# Editing a minibinder against a Flavobacteriaceae DUF7674 protein

The target is a DUF7674 domain-containing protein from Flavobacteriaceae.

Target sequence: MFLSLNIVCNMKIKKIDIIFQESEVEQVFQKLISDWNELTDFYNKEVKFDYEDPSDRLAYIDIADISRFIVDKKKLGQTENFETFFKNVEELMIFGDDYVKNLIVVGLFEGIQNIGGSEIDYYKSFDKWLKTNSLKAWKNLIDSWEGLDWKKTN

Starting binder sequence: SVVEAFFGYMERNLKAHKSETAGMSEEKKAKARKKFADFVAEQTKAGDKNVAREVARKLGLPQ

The two are predicted to dock like this:
């Protein structure tokens, strides 16, 4: 009957509840910008402002602006908020539906890697902030366009 | 290569863009298509005009 109420409560952490969904994309952006005032201000003034109607949102274009913000901060060595930011990203990877996960990987991560390019070290210098699911996805992106040899030299 | 990675990034974004705009009116689709063309241009580094033009052509975007 309730083998188990405590076990069920503990296993609730292992049961993956989807909290972040395609139908509520603004919640994804609110999670991304949380705890970072400069990023929040940038988002509200430069990214979110661009739409007359919420149904007109182009999330993959919007998240690329966040990727650029991250690249700019990385290039300037202004990474004091990266630990919290990438912790929030990991939560989106864990609790997001397939749309949200793809938005993070193809939008945010692939955006950072491409916009940063040779101006940042995307092979290793983000590893200290990328948690389990994020790091796997980050590396899989690099694998997909460079093959496996990059690991031998980096 | 860097060029191949950029094409891949843009192709995946185009697929997402088509999904995001599928239910829009033709007027809204055209406006969104122009925004995507601007996005592609912004992602292309200076001096990569041939790549930007080829990507826009392959994606059916205004040039």
């Amino acid at each position: 009957m309730f083998l188990s109420l405590n076990i069920v409560c503990n296993m609730k952490i292992k049961k993956i509840d989807i909290i972040f969904q395609e139908s509520e994309v603004e919640q994804v952006f609110q999670k991304l910008i949380s705890d970072w005032n400069e990023l929040t201000d940038f988002y509200n003034k430069e990214v979110k402002f661009d739409y007359e109607d919420p149904s007109d949102r182009l999330a993959y274009i919007d998240i690329a602006d966040i990727s650029r913000f991250i690249v700019d901060k990385k290039k300037l060595g202004q990474t004091e908020n990266f630990e919290t930011f990438f912790k929030n990203v990991e939560e989106l990877m864990i609790f997001g539906d397939d749309y949200v996960k793809n938005l993070i990987v193809v939008g945010l991560f692939e955006g950072i890697q491409n916009i940063g390019g040779s101006e940042i070290d995307y092979y290793k210098s983000f590893d200290k902030w990328l948690k389990t699911n994020s790091l796997k996805a980050w590396k899989n992106l690099i694998d997909s366009w460079e093959g496996l040899d990059w690991k031998k030299t980096n | 290569s860097v060029v191949e990675a950029f094409f891949g990034y843009m192709e995946r974004n185009l697929k997402a863009h088509k999904s995001e705009t599928a239910g829009m009116s033709e007027e809204k689709k055209a406006k969104a298509r122009k925004k995507f063309a601007d996005f592609v241009a912004e992602q292309t580094k200076a001096g990569d005009k041939n790549v930007a033009r080829e990507v826009a052509r392959k994606l059916g975007l205004p040039q």

All structures and effects on binding below are a model's predictions, plausible guesses rather than measurements.

## 1. N13M/E20I

The binder edits N13M/E20I bring a large predicted loss. In the parent, meaning the best design so far, helix 1 residue E20 lies against target L58 and Y60 and hydrogen-bonds to target Y99 and the backbone of A59. Isoleucine can pack, but its side chain cannot make either bond, which may be the problem. Binder N13 only grazes target Y60 and V106. The mutant cannot be placed reliably on the target, so its own contacts are unknown.

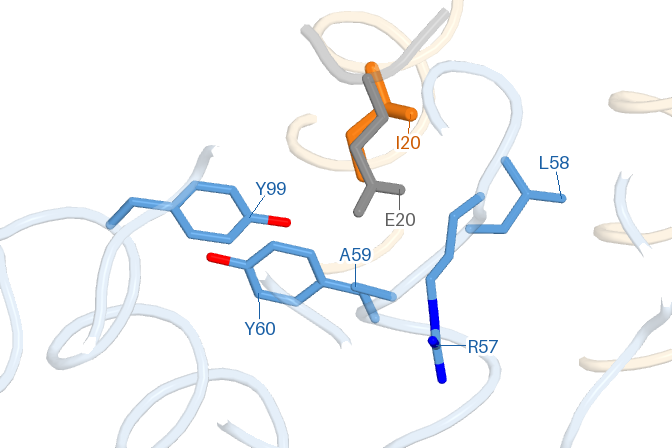
E20I near target L58, A59, Y60 and Y99, with the old side chain in gray, the new one in orange and target residues in blue. Each close-up shows one of several predicted models, with close polar atoms joined by dashes; the discussion ignores those that don't recur across predictions.

## 2. K31F/F39L

With K31F/F39L, computed binding goes down sharply. Both positions are in the binder's helix 2, where F39 rests on target I61 and A64 and K31 hardly reaches target E52. Leucine is still hydrophobic but may cover that patch less well than a broad ring. With two edits and no dependable model of the complex, this remains an inference.

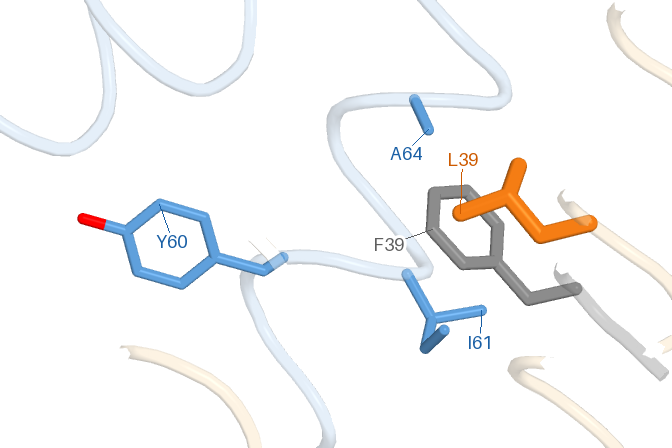
F39L beside target Y60, I61 and A64.

## 3. G8H/E20W/K35L

G8H/E20W/K35L is expected to be a much weaker binder, and its position on the target is uncertain. Tryptophan replaces the hydrogen-bonding carboxylate of binder E20 with a bulky ring. The other edits enlarge G8, which skims target E110, and shorten K35, which leans on target L58. Any of the three could disturb the fit.

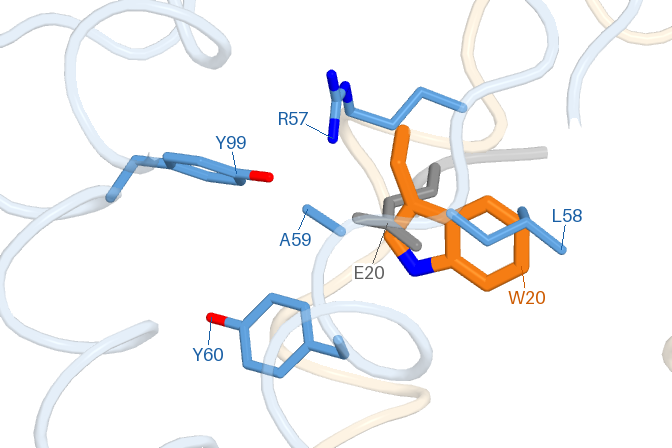
E20W laid onto the parent's pose, near target L58, A59, Y60 and Y99.

## 4. N13K/A32G/K35R

For N13K/A32G/K35R, the predicted effect is strongly negative. Binder A32 and K35 both touch target L58 in the parent. Glycine removes the methyl group that makes one of those contacts and tends to loosen a helix, while arginine keeps the charge of K35 but changes its shape. N13K adds a charge near target V106. No clear binding arrangement emerges to separate these effects.

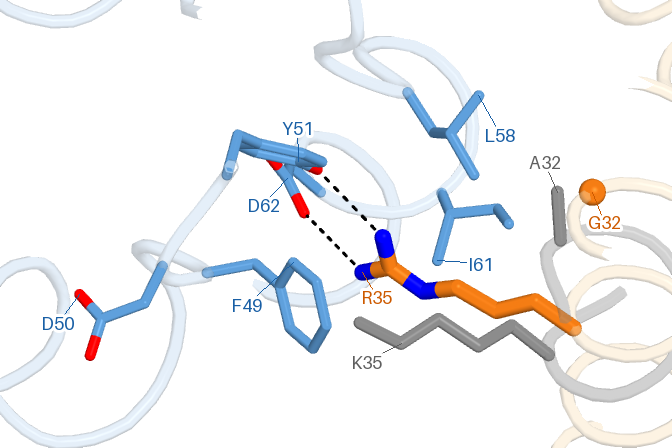
K35R and A32G, with target Y51, L58, I61 and D62.

## 5. F36V/E42I

The F36V/E42I mutant is predicted to bind far more weakly and has no settled placement. In the parent, binder F36 only brushes target I61 and E42 only brushes target R68, so the contacts explain little. Valine and isoleucine both branch at the beta carbon, which suits a helix less well, and together they may unsettle helix 2.

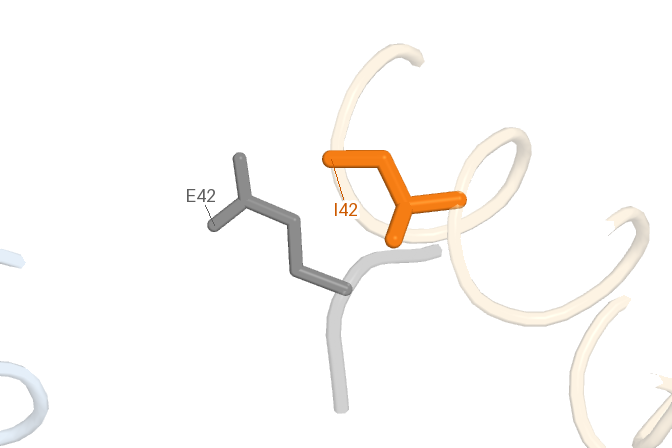
E42I laid onto the parent's pose, with no target residue close enough to draw.

## 6. Y9F/E20R/Q43E

Y9F/E20R/Q43E gives a large predicted loss, with no trustworthy model of the complex. Binder Y9 in helix 1 sits against target E110, G111 and N114, and phenylalanine keeps its ring while dropping the hydroxyl. E20R turns a hydrogen-bond acceptor into a positively charged donor, and Q43E puts a charge next to hydrophobic target I115. The loss cannot be pinned on any one edit.

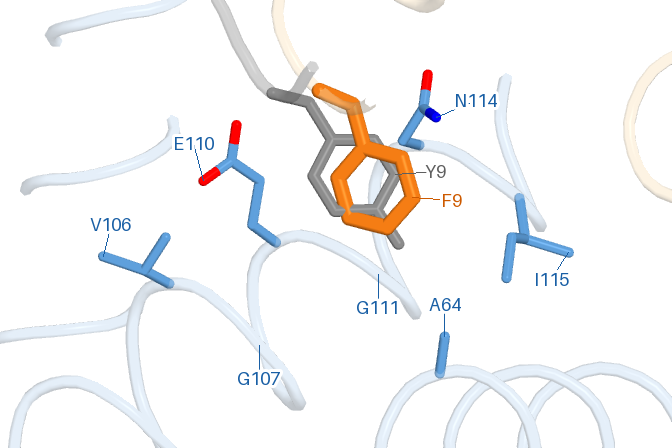
Y9F among target E110, G111, N114 and their neighbours.

## 7. Y9H/A32L

Computed binding drops steeply for Y9H/A32L. Histidine offers a smaller, more polar ring to the surface around target G111, where the lack of a side chain leaves room for the binder's tyrosine. Leucine may crowd target L58, which alanine already reaches. Both ideas rest on the parent's structure, since the mutant's placement is unreliable.

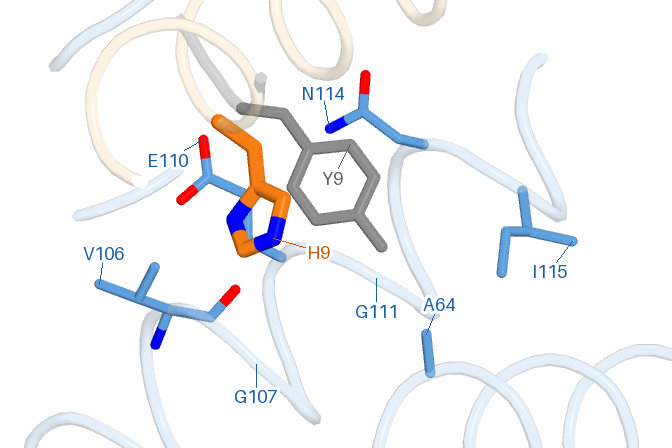
Y9H laid onto the parent's pose, near target E110, G111 and N114.

## 8. E4R/T44A/G47V

E4R/T44A/G47V is expected to be a stronger binder, and it becomes the parent. Binder E4, near the start of helix 1, has no lasting contact with the target. R4 lies against target W145 and hydrogen-bonds to its backbone. Arginine suits such a site because it is long, can rest on an aromatic ring and can donate a bond to a carbonyl.

Binder positions 44, in helix 2, and 47, in a loop, stay off the target before and after. Elsewhere, binder Y9 gains a backbone hydrogen bond to target E110, binder E20 settles against target A59, and binder R53 forms a salt bridge with target E119. R4 is the most visible explanation, but this mutant does not isolate it. All three edits are carried forward.

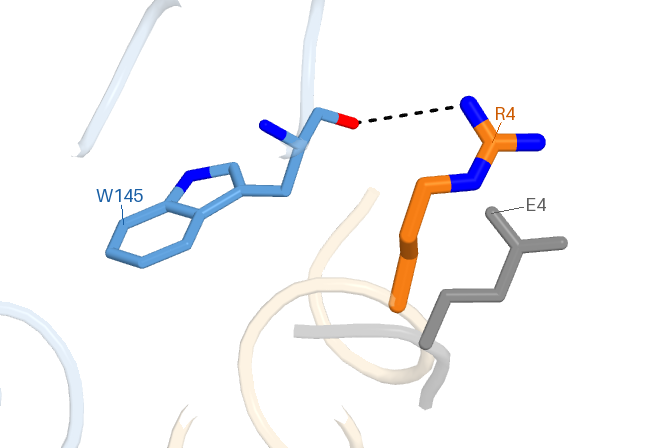
E4R beside target W145.

## 9. Y9E/A32L/E42H

The predicted effect of Y9E/A32L/E42H is heavily negative, and the mutant finds no convincing position. Y9E removes the ring that covers target E110, G111 and N114 and brings a negative charge toward E110, where repulsion is plausible. A32L again adds bulk beside target L58. Binder E42 has no stable target contact in this parent, so its replacement is harder to interpret.

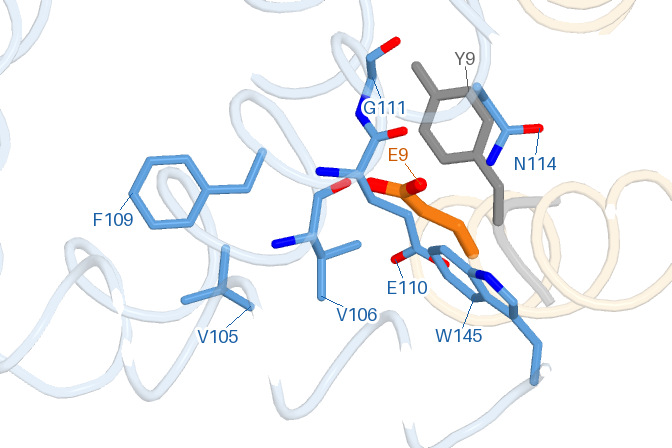
Y9E laid onto the parent's pose, near target E110, G111, N114 and W145.

## 10. A5S/Q43W/A46M

A5S/Q43W/A46M is predicted to bind more weakly than the parent. Locally, helix 2 gains contact. Whereas binder Q43 just reaches target I115, W43 spreads over target A64, G111 and I115 and hydrogen-bonds to N114. Binder M46 meets target R68 and I115, and S5 keeps alanine's contact with target W145.

However, the hydrogen bonds from binder R4 to target W145 and from binder Y9 to target E110 disappear, as does the salt bridge from binder R53 to target E119. The larger side chains may shift the binder, so that new packing comes at the expense of existing bonds.

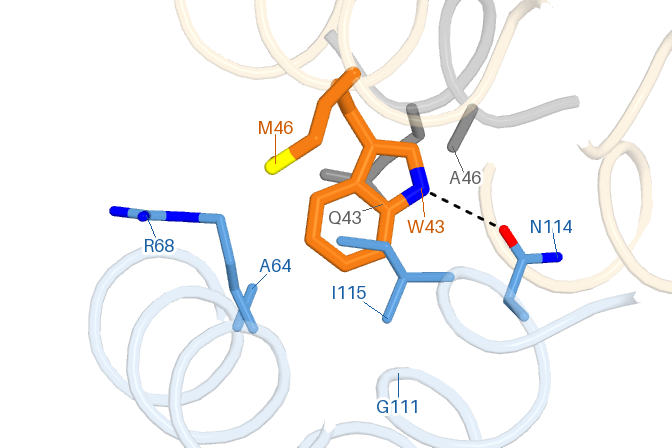
Q43W and A46M, with target A64, R68, G111, N114 and I115.

## 11. F7Y/T21L

With F7Y/T21L, computed binding goes up, and both helix 1 edits pass into the new parent. The contacts do not explain the gain. Binder position 7 stays clear of the target, and L21 loses threonine's faint touch on target L58. Binder H17, E20 and K28 also give up contacts with target L58, A59 and D53, respectively. Leucine favors a helix more than threonine does, so the benefit may lie within the binder.

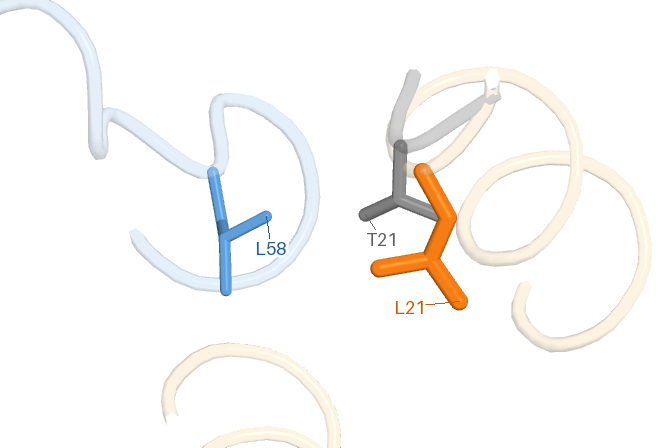
T21L near target L58.

## 12. K18G/L21T/V55A

K18G/L21T/V55A brings a predicted loss. Binder T21 again grazes target L58, while positions 18 and 55 remain off the interface. Binder H17 regains its contact with target L58 and binder F6 adds a backbone hydrogen bond to target N114, but the parent's salt bridge between binder E42 and target R68 is lost. Glycine and threonine may weaken helix 1, and alanine could leave helix 3 less well packed. The result fits a preference for L21 without proving it.

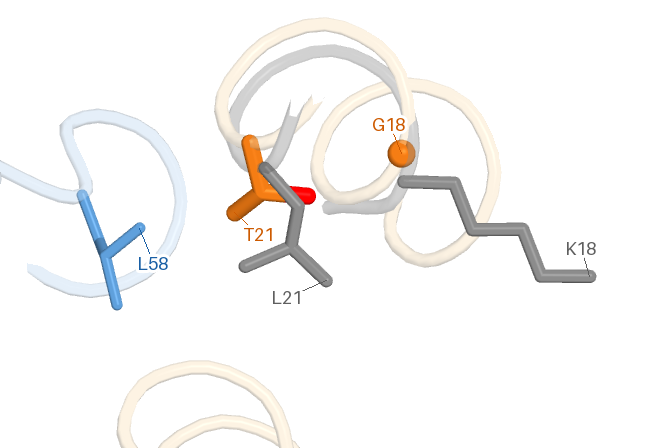
L21T and K18G, with target L58.

## 13. E20W/F39L

E20W/F39L is expected to bind much more weakly, and no reliable complex is modelled. In this parent, binder E20 touches target L58 and bonds to the backbone of A59, while binder F39 covers target A64. Both edits have appeared in other mutants with large predicted losses. That suggests the carboxylate and the ring are worth keeping, although neither is changed alone.

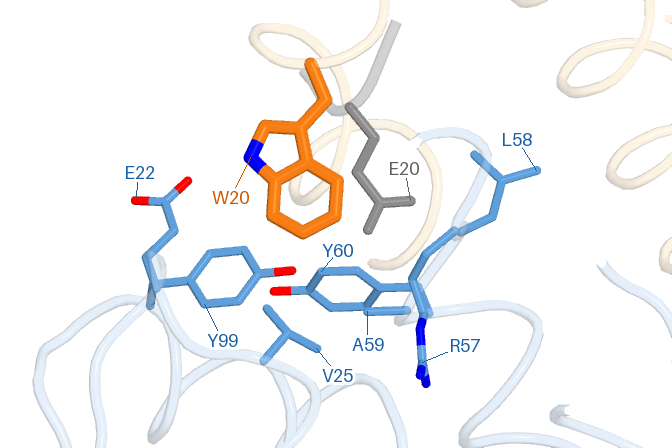
E20W laid onto the parent's pose, near target L58, A59, Y60 and Y99.

## 14. V3F/K18G/A37D

For V3F/K18G/A37D, computed binding falls a long way and the binder's placement becomes uncertain. None of these residues holds a contact with the target in the parent, so the interface offers no direct explanation. Glycine in helix 1 and aspartate in helix 2 are both poor helix formers and may destabilize the scaffold that presents the binding residues.

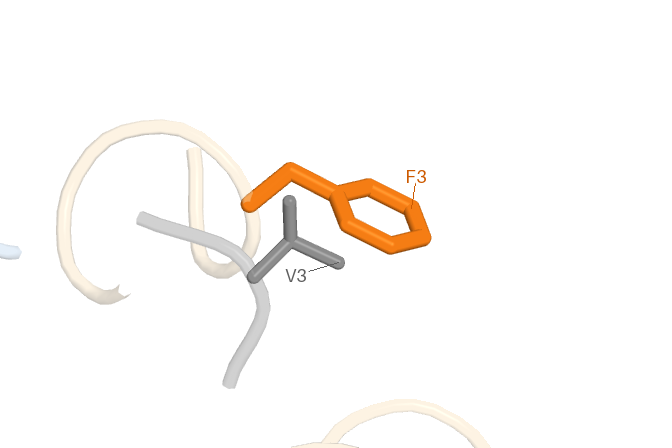
V3F, with no target residue close enough to draw.

## 15. R4E/A5P/E42R

R4E/A5P/E42R produces a large predicted loss. Binder E4 loses both the packing and the hydrogen bond that arginine makes with target W145. P5 retains alanine's contacts with target W145 and N114, though proline restricts the backbone. In helix 2, R42 finds a salt bridge with target D65 but stays close to target R68, replacing an attraction with a like-charge pairing. Either charge reversal could contribute.

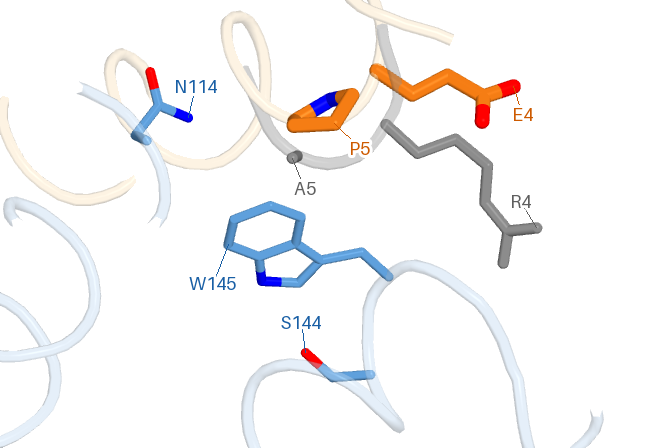
A5P and R4E, with target N114, S144 and W145.

## 16. S1H/K35Q

The S1H/K35Q mutant is expected to be a far weaker binder, with no well-defined position on the target. Binder S1, at the chain's tip, makes only glancing contact with target W145 and E146. K35 rests on target L58, and glutamine is shorter and uncharged. Leucine and arginine here also accompany large predicted losses, hinting that lysine's particular reach and flexibility suit the site.

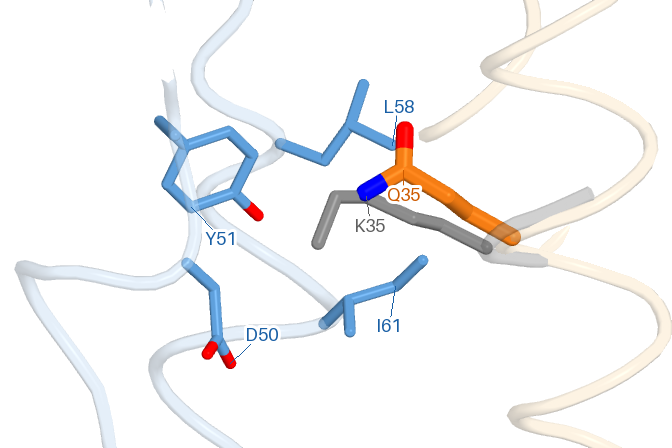
K35Q near target D50, Y51, L58 and I61.

## 17. R4E/Q43E

With R4E/Q43E, the predicted effect is strongly negative. Binder E43 looks well placed, forming a salt bridge with target R68 and resting against I115, both of which glutamine only skims. Binder N13, H17 and K35 also gain contacts, with target Y60, L58 and I61 respectively. Yet binder position 4 lets go of target W145, and binder Y9 loses its backbone bond to target E110. The gains apparently cannot make up for loosening this end of helix 1.

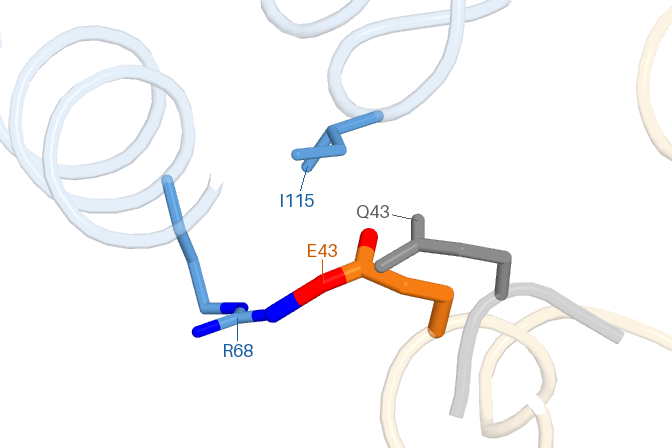
Q43E beside target R68 and I115.

## 18. A5L/N13S

Computed binding goes down with A5L/N13S. Binder L5 touches target Q113, N114 and W145, but the backbone hydrogen bond that A5 makes to N114 is gone. Binder S13 gives up asparagine's light contact with target Y60 and V106. Leucine's bulk may hold helix 1 slightly off the surface, though the serine could also be responsible.

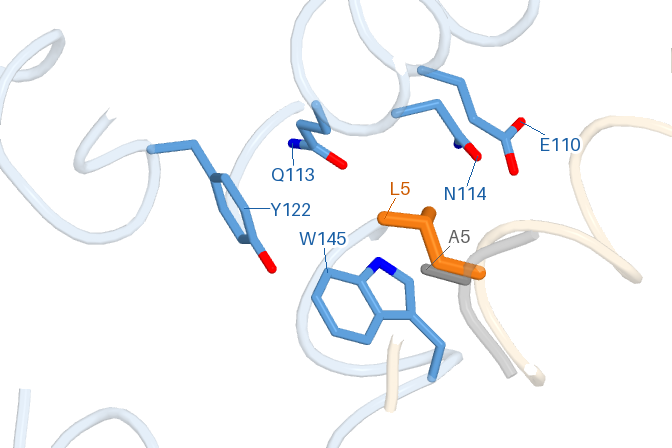
A5L among target Q113, N114, W145 and their neighbours.

## 19. R4E/A22S

R4E/A22S is predicted to bind much more weakly. Binder position 22, in a loop, touches the target in neither form, which makes this the clearest view of position 4. Glutamate again leaves target W145. Binder Y9 loses its bond to target E110, and binder E20 loses its hold on target L58 and A59, despite new contacts from binder N13 to target Y60 and from binder H17 to target L58. All three R4E mutants show large predicted losses, suggesting that arginine helps seat the whole helix.

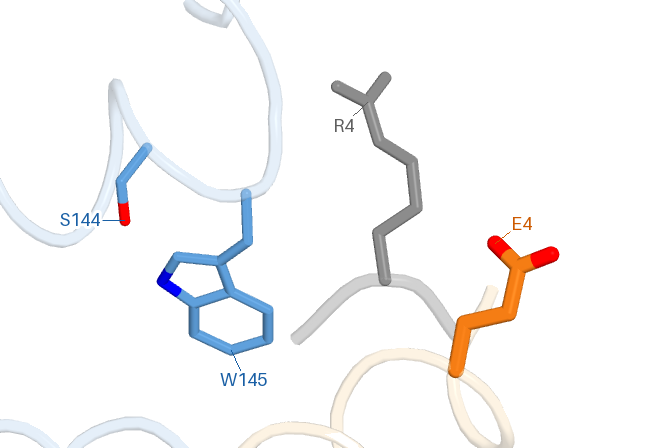
R4E near target S144 and W145.

## The best design and what the target wants

The best design is mutant 11, which carries E4R/F7Y/T21L/T44A/G47V relative to the start. It is predicted to bind far more tightly than the starting binder, and its interface is modelled with confidence.

Final binder sequence: SVVRAFYGYMERNLKAHKSELAGMSEEKKAKARKKFADFVAEQAKAVDKNVAREVARKLGLPQ

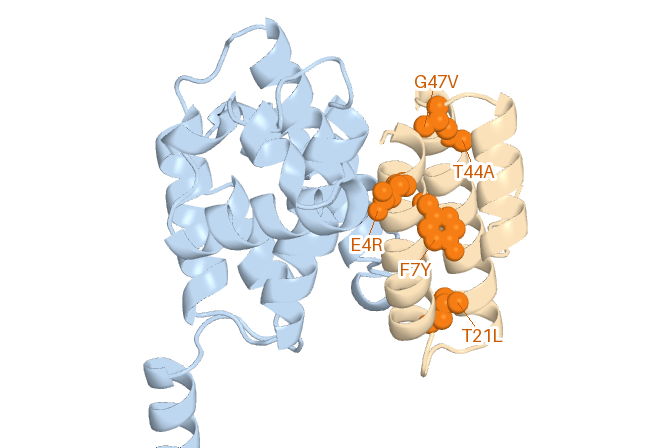
The final complex, with the target in pale blue, the binder in pale orange and side chains that differ from the start as orange spheres.

Along the binder's helix 1, the predictions favor arginine at position 4 to meet target W145, a small alanine at 5 beside target N114, and tyrosine at 9 over target E110, G111 and N114. They also favor glutamate at 20 to hydrogen-bond with the backbone of target A59. Binder R12 pairs with target E110 and touches V106, and binder A16 rests on target Y60, though neither is varied.

Along helix 2, the favored design presents alanine at 32 and lysine at 35 to target L58, and phenylalanines at 36 and 39 to target I61 and A64. Salt bridges flank this patch, from binder K28 to target D56 and from binder E42 to target R68.

Since every mutant combines edits, these preferences are inferences. The predictions argue against an acidic residue at binder position 4 or 9, a hydrophobic or positive one at 20, a positive one at 42 and smaller side chains at 36 and 39. They also caution against extra bulk that costs existing hydrogen bonds, and against poor helix formers even away from the target.